Edits to a minibinder against Ktr system potassium uptake protein A

Target, Ktr system potassium uptake protein A from Mobiluncus curtisii: MSIFNTNSVPEPPAHPTGNPQSAVVIGLGRFGLSMATELEASGVEVLGIDCNPEVVQRASALIRHVVRADATDKEALAQLAVDEYACGVVTIGGDLAASILSASALLTLHCPQVWAKASSVEQGEILNQMGITRVFYPESEMGLRAAHQVAQSFEDYIDLGHGFALVINQSGTALLRKDLG

Starting binder, 64 residues: MSLRALLEAGKLTPEMEAFLREVHRRTRRGYPLEEAKEIFAEAAKENGIPLTDEEINEIFKPPP

Predicted complex (target, then binder):
């Protein structure tokens, strides 16, 4: 049983060896809040952290545990017992320095896994050199996926039967493709 | 010098931490990219970190 008792800190997970399905999500903008909400809907115990009180108030309507704190402050994160969560995810946008400082704080406090979003190549390389578990690039990855979907919408599809199709793009290029695979 | 040269065994040096904290202090939500670059350049100079304009541009270059 946790004896953790605070005025502004959520209760830690109640599992005997730490909850293996638990996460701290730092930065509750659109991406971070969507991630936190989906993690919680999947049964993950989530602590959300943001320094902006308006963001915290909005997030509190969607996820169970949200705290207003400065995640670049290692002592603040230590008071929240972030090392008892299985994963820390840094999703700060618009403040590259805060992203790096928060990731550094999680690593220094020995959070078991640290994930971070990056918006530039150099940011991602710095984070990787610090030894975080994983960097992801949601804007670039979504843009690439969206471009592939838009480009595919320009193709015409002619079923030739027998498991084959002819695919014709708008430039008139035709490719023979196996329907099933 | 790249900003990564200010890591020591994968950890922020005191100089890099001070630099990043000054950048964070000056950063305001939603400000333009050129203003963010200027904040980096000014904070680097004040903290004795020799970043060139090209290196600062790389810090903000989106992934391919």
């Amino acid at each position: 049983m946790s004896i953790f008792n605070t005025n502004s800190v959520p209760e830690p997970p109640a599992h005997p060896t730490g909850n293996p399905q638990s996460a701290v999500v730092i930065g509750l903008g659109r991406f971070g809040l969507s991630m936190a909400t989906e993690l919680e809907a999947s049964g993950v115990e989530v602590l959300g952290i943001d320094c902006n009180p308006e963001v915290v108030q909005r997030a509190s309507a969607l996820i169970r545990h949200v705290v207003r704190a400065d995640a670049t402050d290692k002592e603040a994160l230590a008071q929240l017992a972030v090392d008892e969560y299985a994963c820390g995810v840094v999703t700060i946008g618009g403040d590259l320095a805060a992203s790096i400082l928060s990731a550094s704080a999680l690593l220094t406090l020995h959070c078991p896994q640290v994930w971070a979003k990056a918006s530039s190549v150099e940011q991602g390389e710095i984070l990787n050199q610090m030894g975080i578990t994983r960097v992801f690039y949601p804007e670039s990855e979504m843009g690439l996926r969206a471009a592939h979907q838009v480009a595919q919408s320009f193709e015409d599809y002619i079923d030739l039967g027998h498991g084959f199709a002819l695919v014709i793009n708008q430039s008139g290029t035709a490719l023979l493709r196996k329907d099933l695979g | 010098m790249s900003l990564r040269a200010l890591l020591e065994a994968g950890k922020l040096t005191p100089e890099m931490e001070a630099f990043l904290r000054e950048v964070h202090r000056r950063t305001r939500r939603g400000y333009p990219l050129e203003e963010a670059k200027e904040i980096f350049a000014e904070a680097a100079k004040e903290n004795g970190i020799p970043l060139t304009d090209e290196e600062i541009n790389e810090i903000f270059k989106p992934p391919p």

The site was mostly helical. The target offered a nonpolar surface made of Leu96, Ala97, Ala98, Ile100, Leu101, Ile126 and Met130, along with acidic Asp95, Glu122 and Glu125 and polar residues such as Thr72, Ser104, Ser119, Ser120 and Gln129. Every structure and binding outcome described here was computed, and none was measured. Each mutant was made from and compared with the parent, the best design up to that point.

Mutant 1. The edit was threonine 27 to leucine, in a binder loop where Thr27 rested against target Asp95. The Leu27 form was predicted to grip the target less tightly, and the starting design stayed the parent. Leu27 still lay against Asp95, and binder His24 gained a contact with target Thr72. A larger, purely nonpolar side chain was probably a poorer neighbour for the carboxylate than a small polar one.

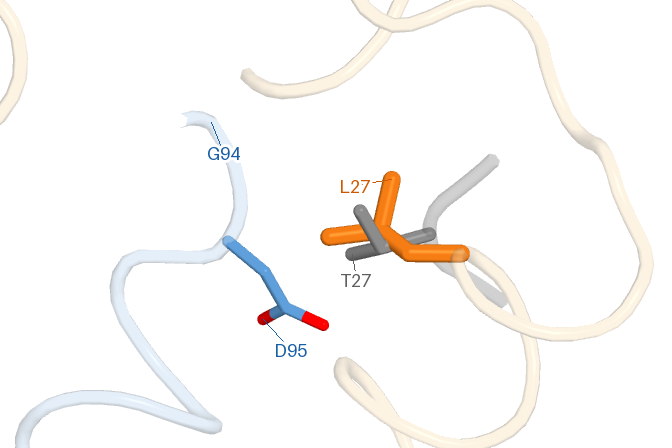
Threonine 27 to leucine beside target Gly94 and Asp95, with the old side chain in gray, the new one in orange and target residues in blue. Only one of the repeated predictions is pictured each time, with dashes for its possible hydrogen bonds; the description keeps to bonds found in a majority of the models.

Mutant 2. Phenylalanine 60 to leucine altered a residue in binder helix 4 that only grazed target Ser120. The edit seemed to diminish predicted affinity and was dropped. Leu60 grazed the same serine, so the contacts did not explain the loss.

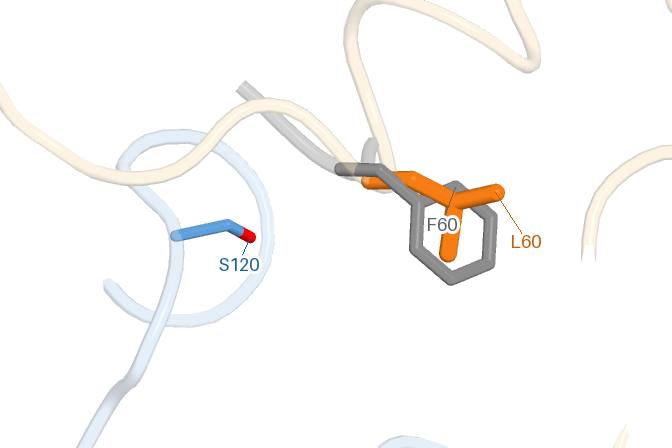
Phenylalanine 60 to leucine, near target Ser120.

Mutant 3. This combined leucine 7 to phenylalanine, alanine 9 to arginine and threonine 27 to glutamine. In the binder, Leu7 of helix 1 lay against target Ile126, Gln129 and Met130, loop residue Ala9 had no steady partner, and Thr27 touched target Asp95. The computed consequence was weakened binding, and the parent was kept. The mutant could not be placed reliably on the target. Extra bulk at position 7 or 27 may have interfered, but the edits could not be judged separately.

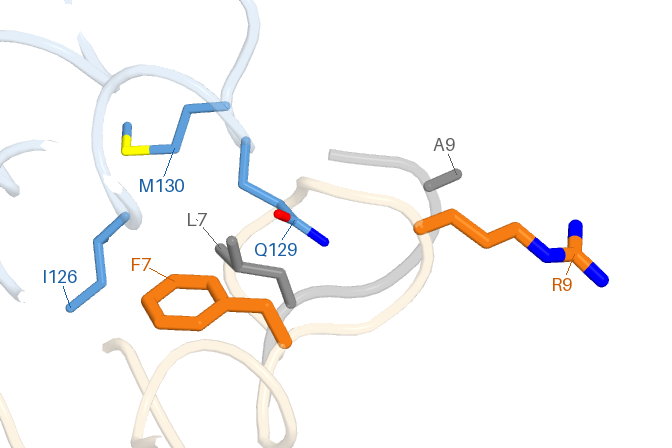
Leucine 7 to phenylalanine and alanine 9 to arginine, with target Ile126, Gln129 and Met130.

Mutant 4. Methionine 16 to glutamate changed a residue in binder helix 2 that sat against target Ile126. Set against the parent, the variant was predicted to be a much weaker binder and was discarded. Its position on the target was uncertain. Putting a charge against a nonpolar side chain likely meant shedding water with no compensating partner.

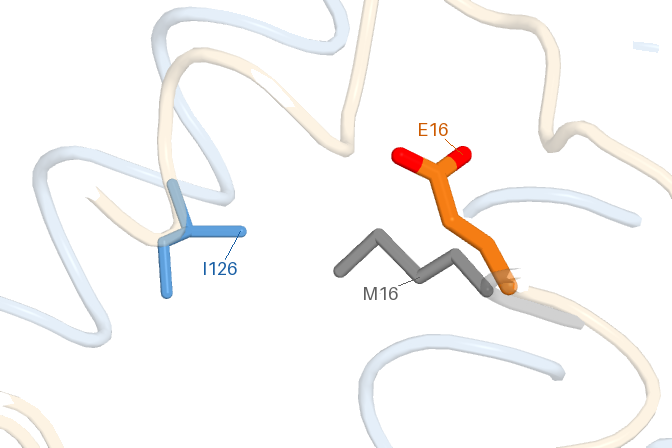
Methionine 16 to glutamate, next to target Ile126.

Mutant 5. The edit was lysine 61 to proline, in the binder's tail, where the Lys61 backbone hydrogen-bonded to the backbone of target Val121. The Pro61 form was modelled as gripping far less tightly and was set aside. No dependable bound arrangement emerged. Proline lacks an amide hydrogen and restricts the backbone, and either property could have kept the tail from fitting along the target.

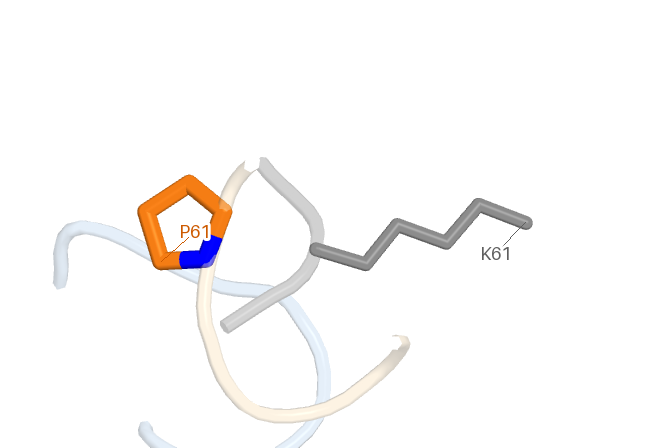
Lysine 61 to proline, laid onto the parent's pose, with no target residue near enough to draw.

Mutant 6. Phenylalanine 40 to glycine removed a ring in binder helix 3 that leaned on target Leu96. The edit appeared to diminish predicted affinity greatly, so the parent stood. The resulting complex was too uncertain to read. Glycine probably left a cavity beside Leu96, and its flexibility may also have loosened the helix.

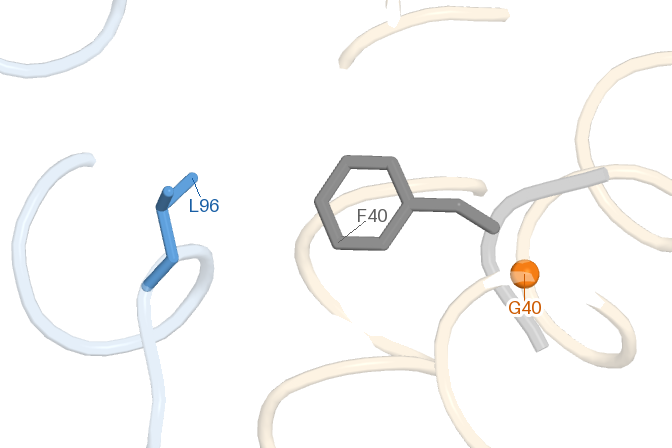
Phenylalanine 40 to glycine, laid onto the parent's pose beside target Leu96.

Mutant 7. Isoleucine 59 to lysine fell in binder helix 4, where Ile59 touched target Leu96 and made a backbone hydrogen bond to target Ser120. The predicted consequence was severely weakened binding, and the edit was dropped. The mutant had no reliable placement. A flexible, charged lysine was presumably a poor substitute for a branched hydrocarbon beside Leu96.

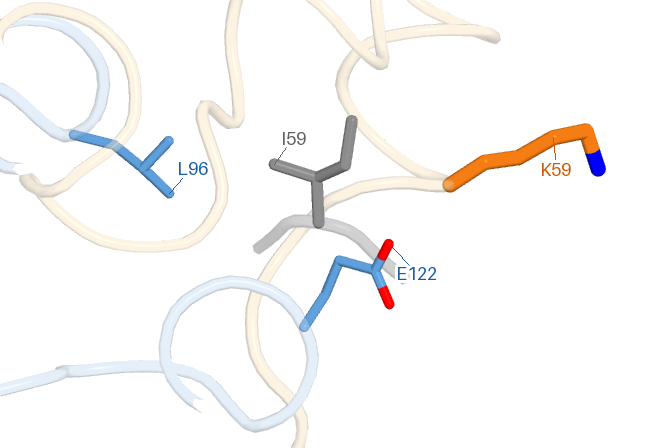
Isoleucine 59 to lysine, superposed on the parent's pose with target Leu96 and Glu122.

Mutant 8. The edit was histidine 24 to arginine, in binder helix 2. His24 hydrogen-bonded to target Asp95 and nestled against it and target Ala98. Compared with the parent, the variant was computed to be a weaker binder and was not kept. Its contacts could not be assigned with confidence. Arginine can pair with aspartate, but its long side chain may not have fitted the space occupied by the compact ring.

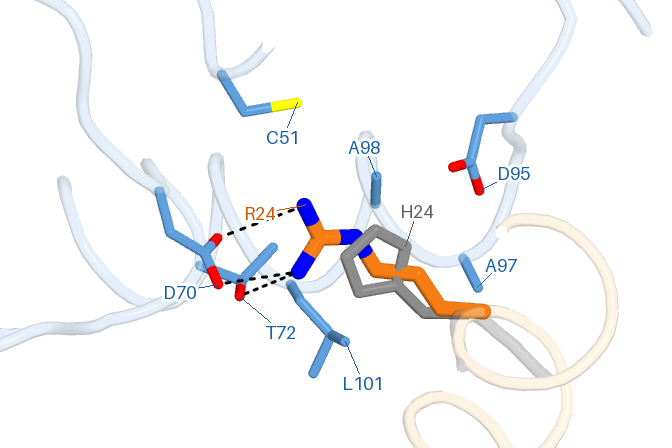
Histidine 24 to arginine, among target residues including Asp70, Thr72, Asp95 and Ala98.

Mutant 9. This combined leucine 3 to phenylalanine, glutamate 8 to alanine and alanine 9 to arginine. Leu3, in binder helix 1, touched target Ile126, while loop residues Glu8 and Ala9 had no lasting target contact. This form was predicted to grip the target far more tightly and became the parent. Phe3 kept the Ile126 contact, Ala8 brushed target Gln129 and Met130, and Arg9 made a backbone-to-backbone hydrogen bond with Gln129. The backbone of binder Gly10 gained hydrogen bonds to target Ser104 and the Met130 backbone. Binder Leu7 traded Gln129 and Met130 for target Ile100, and binder Arg4 lost its packing against target Glu122 but kept the salt bridge. The loop seemed to have settled onto the target, though no single edit could be credited.

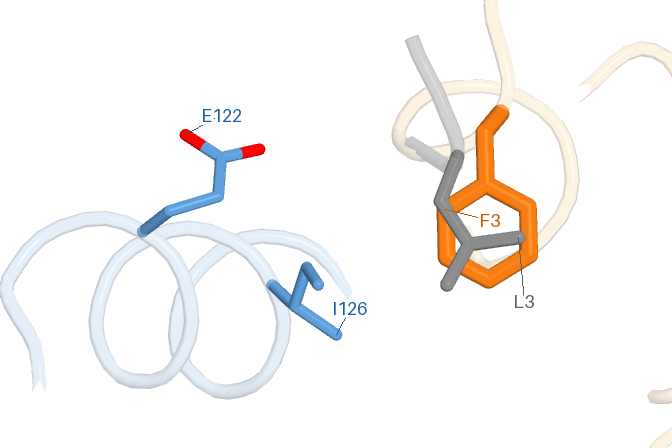
Leucine 3 to phenylalanine, with target Glu122 and Ile126.

Mutant 10. Leucine 7 to glutamine changed the binder helix 1 residue that now rested on target Ile100. The edit seemed to cut predicted affinity sharply, and mutant 9 remained the parent. No trustworthy binding geometry was found. A polar amide was probably ill suited to this nonpolar patch.

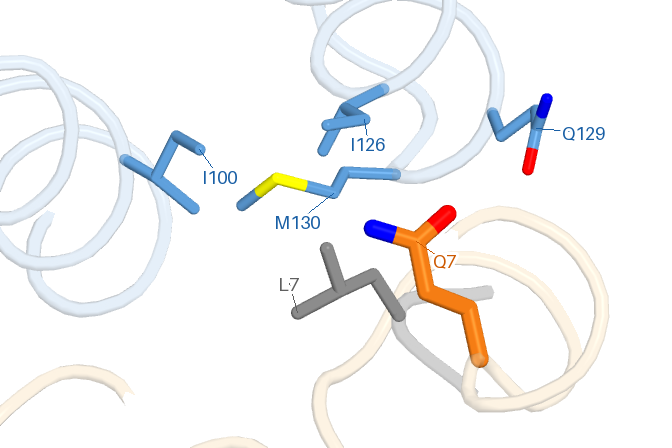
Leucine 7 to glutamine, with target Ile100, Ile126, Gln129 and Met130.

Mutant 11. Threonine 27 to aspartate altered the binder loop residue lying against target Asp95. The modelled consequence was greatly weakened binding, and the edit was discarded. Asp27 put a negative charge close to that of Asp95, making repulsion the likely cause. Binder Arg4, Leu12 and Ile59 gained packing contacts, but binder Leu7 left target Ile100, and the hydrogen bonds from binder Arg9 to target Gln129 and binder Gly10 to target Ser104 disappeared.

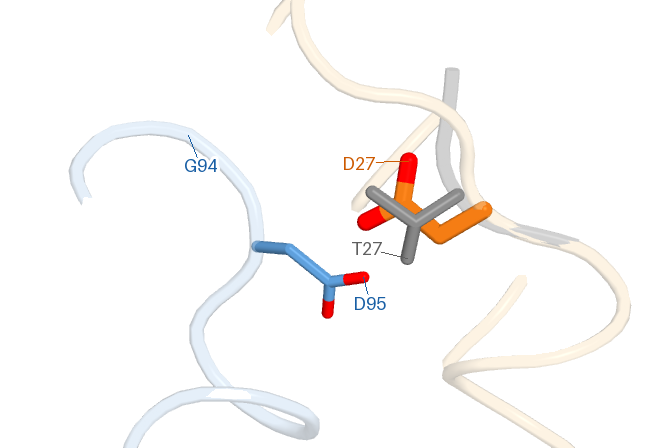
Threonine 27 to aspartate, beside target Gly94 and Asp95.

Mutant 12. The edit was glutamate 17 to methionine, in binder helix 2, where Glu17 made only glancing contact with target Leu101. Against the parent, the variant was predicted to be a far weaker binder and was dropped. Its placement was uncertain, and so slight an original contact did not account for so large a loss.

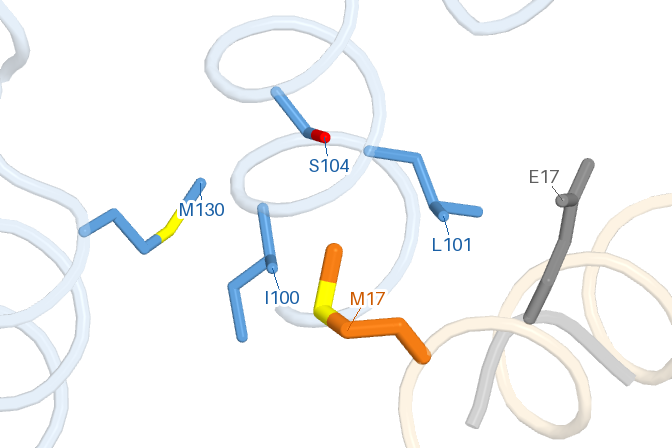
Glutamate 17 to methionine, with target Ile100, Leu101, Ser104 and Met130.

Mutant 13. This combined arginine 4 to asparagine, arginine 9 to leucine and leucine 12 to valine. Arg4, in binder helix 1, formed salt bridges with target Glu122 and Glu125 and lay along Glu125, Ile126 and Gln129. In the binder loop, Arg9 bonded through its backbone to target Gln129, and Leu12 touched target Ser104. This form was expected to grip much less tightly, and the parent was retained. It had no well-defined bound position. Losing the salt bridges was a plausible cause, although either loop edit could have contributed.

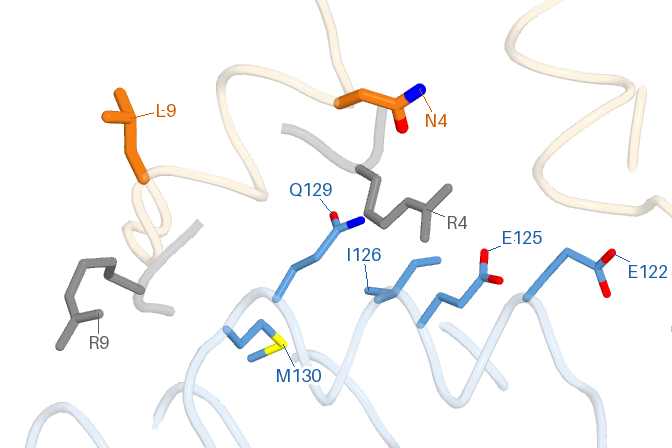
Arginine 4 to asparagine and arginine 9 to leucine, with target Glu122, Glu125, Ile126, Gln129 and Met130.

Mutant 14. Proline 62 to asparagine changed a binder tail residue that skimmed target Ser119. The edit appeared to lower computed affinity greatly and was not kept. Asn62 skimmed target Ser119 and Ser120. Elsewhere, binder Leu7 shifted from target Ile100 to Ile126, and binder Arg9 and Gly10 lost their backbone bonds to target Gln129 and Met130. Proline's stiffness may have helped to seat the whole binder.

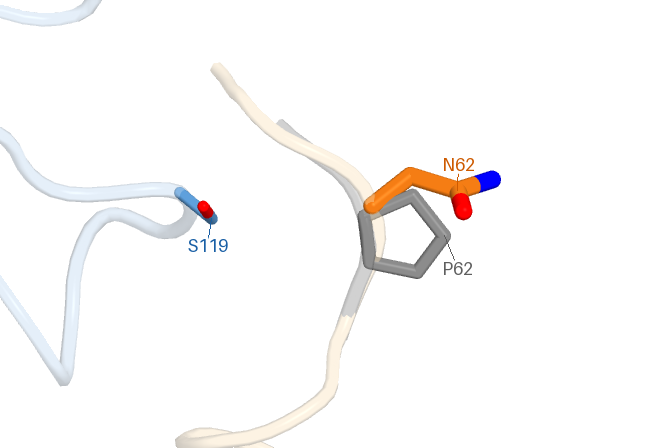
Proline 62 to asparagine, near target Ser119.

Mutant 15. This combined phenylalanine 3 to leucine, leucine 12 to alanine and leucine 20 to phenylalanine. Binder Phe3 touched target Ile126, binder Leu12 touched target Ser104, and Leu20 in binder helix 2 fitted against target Ala97, Ile100 and Leu101. The predicted consequence was much weaker binding, so the parent stood. The new contacts could not be trusted. Crowding at position 20 or reduced packing at 3 and 12 could each have been responsible.

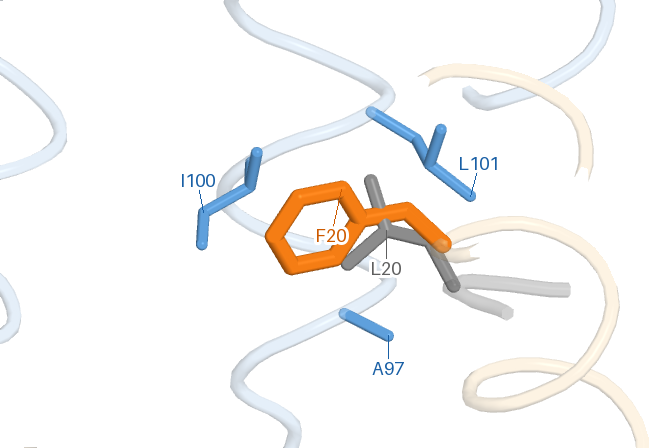
Leucine 20 to phenylalanine, with target Ala97, Ile100 and Leu101.

Mutant 16. The edit was glutamate 58 to alanine, in binder helix 4, where Glu58 lay against target Glu122. Set against the parent, the variant was predicted to be a stronger binder and replaced it. Ala58 still touched Glu122, binder Ile59 regained a contact with target Leu96 seen in the starting design, and binder Pro63 came to rest on target Ser119. Removing a negative charge beside Glu122 probably relieved repulsion, and alanine also suits a helix.

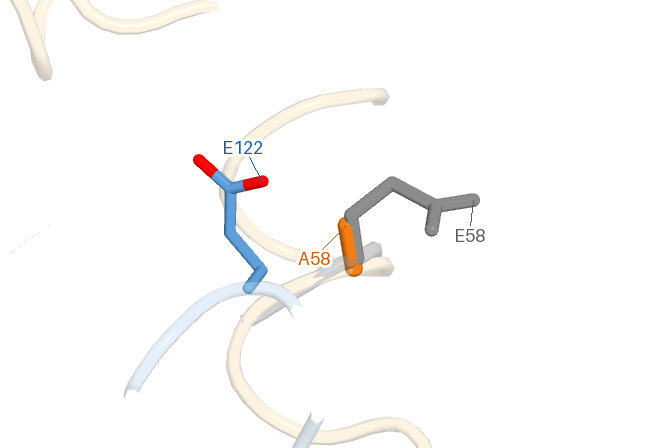
Glutamate 58 to alanine, next to target Glu122.

Mutant 17. Lysine 61 to alanine changed a binder tail residue that, in this parent, only brushed target Ser119 and Ser120. The Ala61 form was predicted to grip about as tightly, and mutant 16 stayed the parent. Ala61 brushed the same serines. Binder Ala58 gained a backbone hydrogen bond to target Ser120, and binder Pro63 and Pro64 met target Glu139 and Ser120, respectively, without evident benefit. The lysine side chain seemed dispensable, which suggested that the earlier proline had acted through the backbone.

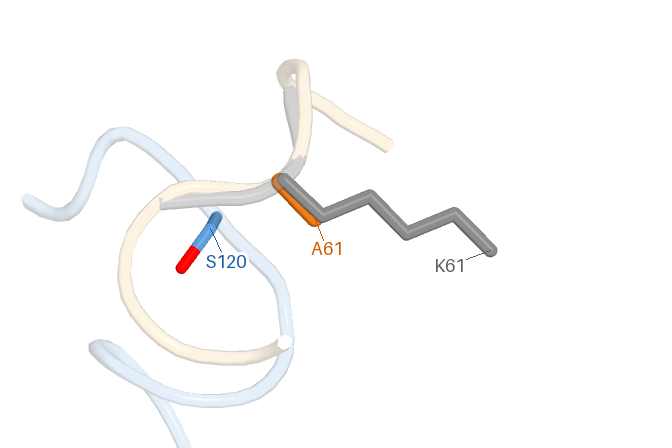
Lysine 61 to alanine, near target Ser120.

The best design overall was mutant 16, predicted to bind far better than the start and modelled with a confident interface. It carried leucine 3 to phenylalanine, glutamate 8 to alanine, alanine 9 to arginine and glutamate 58 to alanine.

Final binder: MSFRALLARGKLTPEMEAFLREVHRRTRRGYPLEEAKEIFAEAAKENGIPLTDEEINAIFKPPP

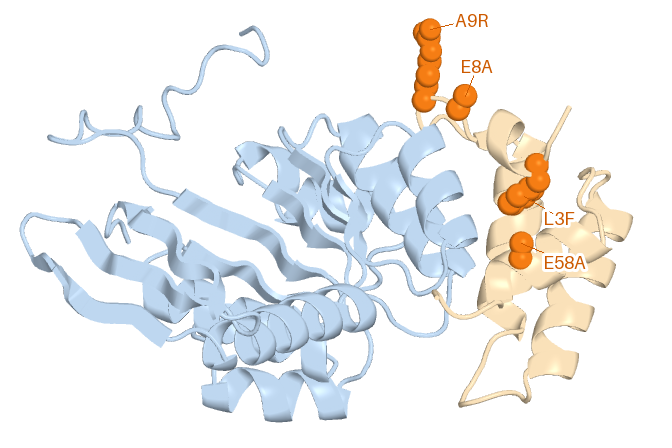
The whole final complex, with the target in pale blue, the binder in pale orange and side chains that differ from the start as orange spheres.

The predictions favored a binder that covered the target's nonpolar surface with hydrophobic side chains: Phe3 on target Ile126, Leu7 on target Ile100, Leu20 on target Ala97, Ile100 and Leu101, and Phe40 and Ile59 on target Leu96. Beside target Asp95 they favored compact polar residues, binder His24 and Thr27. Near target Glu122 they favored a small neutral residue at binder position 58, while positive Arg4, never edited alone, paired with target Glu122 and Glu125. The largest predicted gain came with Phe3, Ala8 and Arg9 together, when the binder loop formed backbone hydrogen bonds to target Ser104, Gln129 and Met130.

The predictions disfavored polar or charged replacements at binder positions 7, 16 and 59, acids facing the target's acids at 27 and 58, leucine at 27, arginine at 24 and glycine at 40. In the binder's tail, they favored proline at 62 and disfavored it at 61. They also favored keeping binder Glu17 and Phe60, so light contact with the target did not mean that a position was free to change.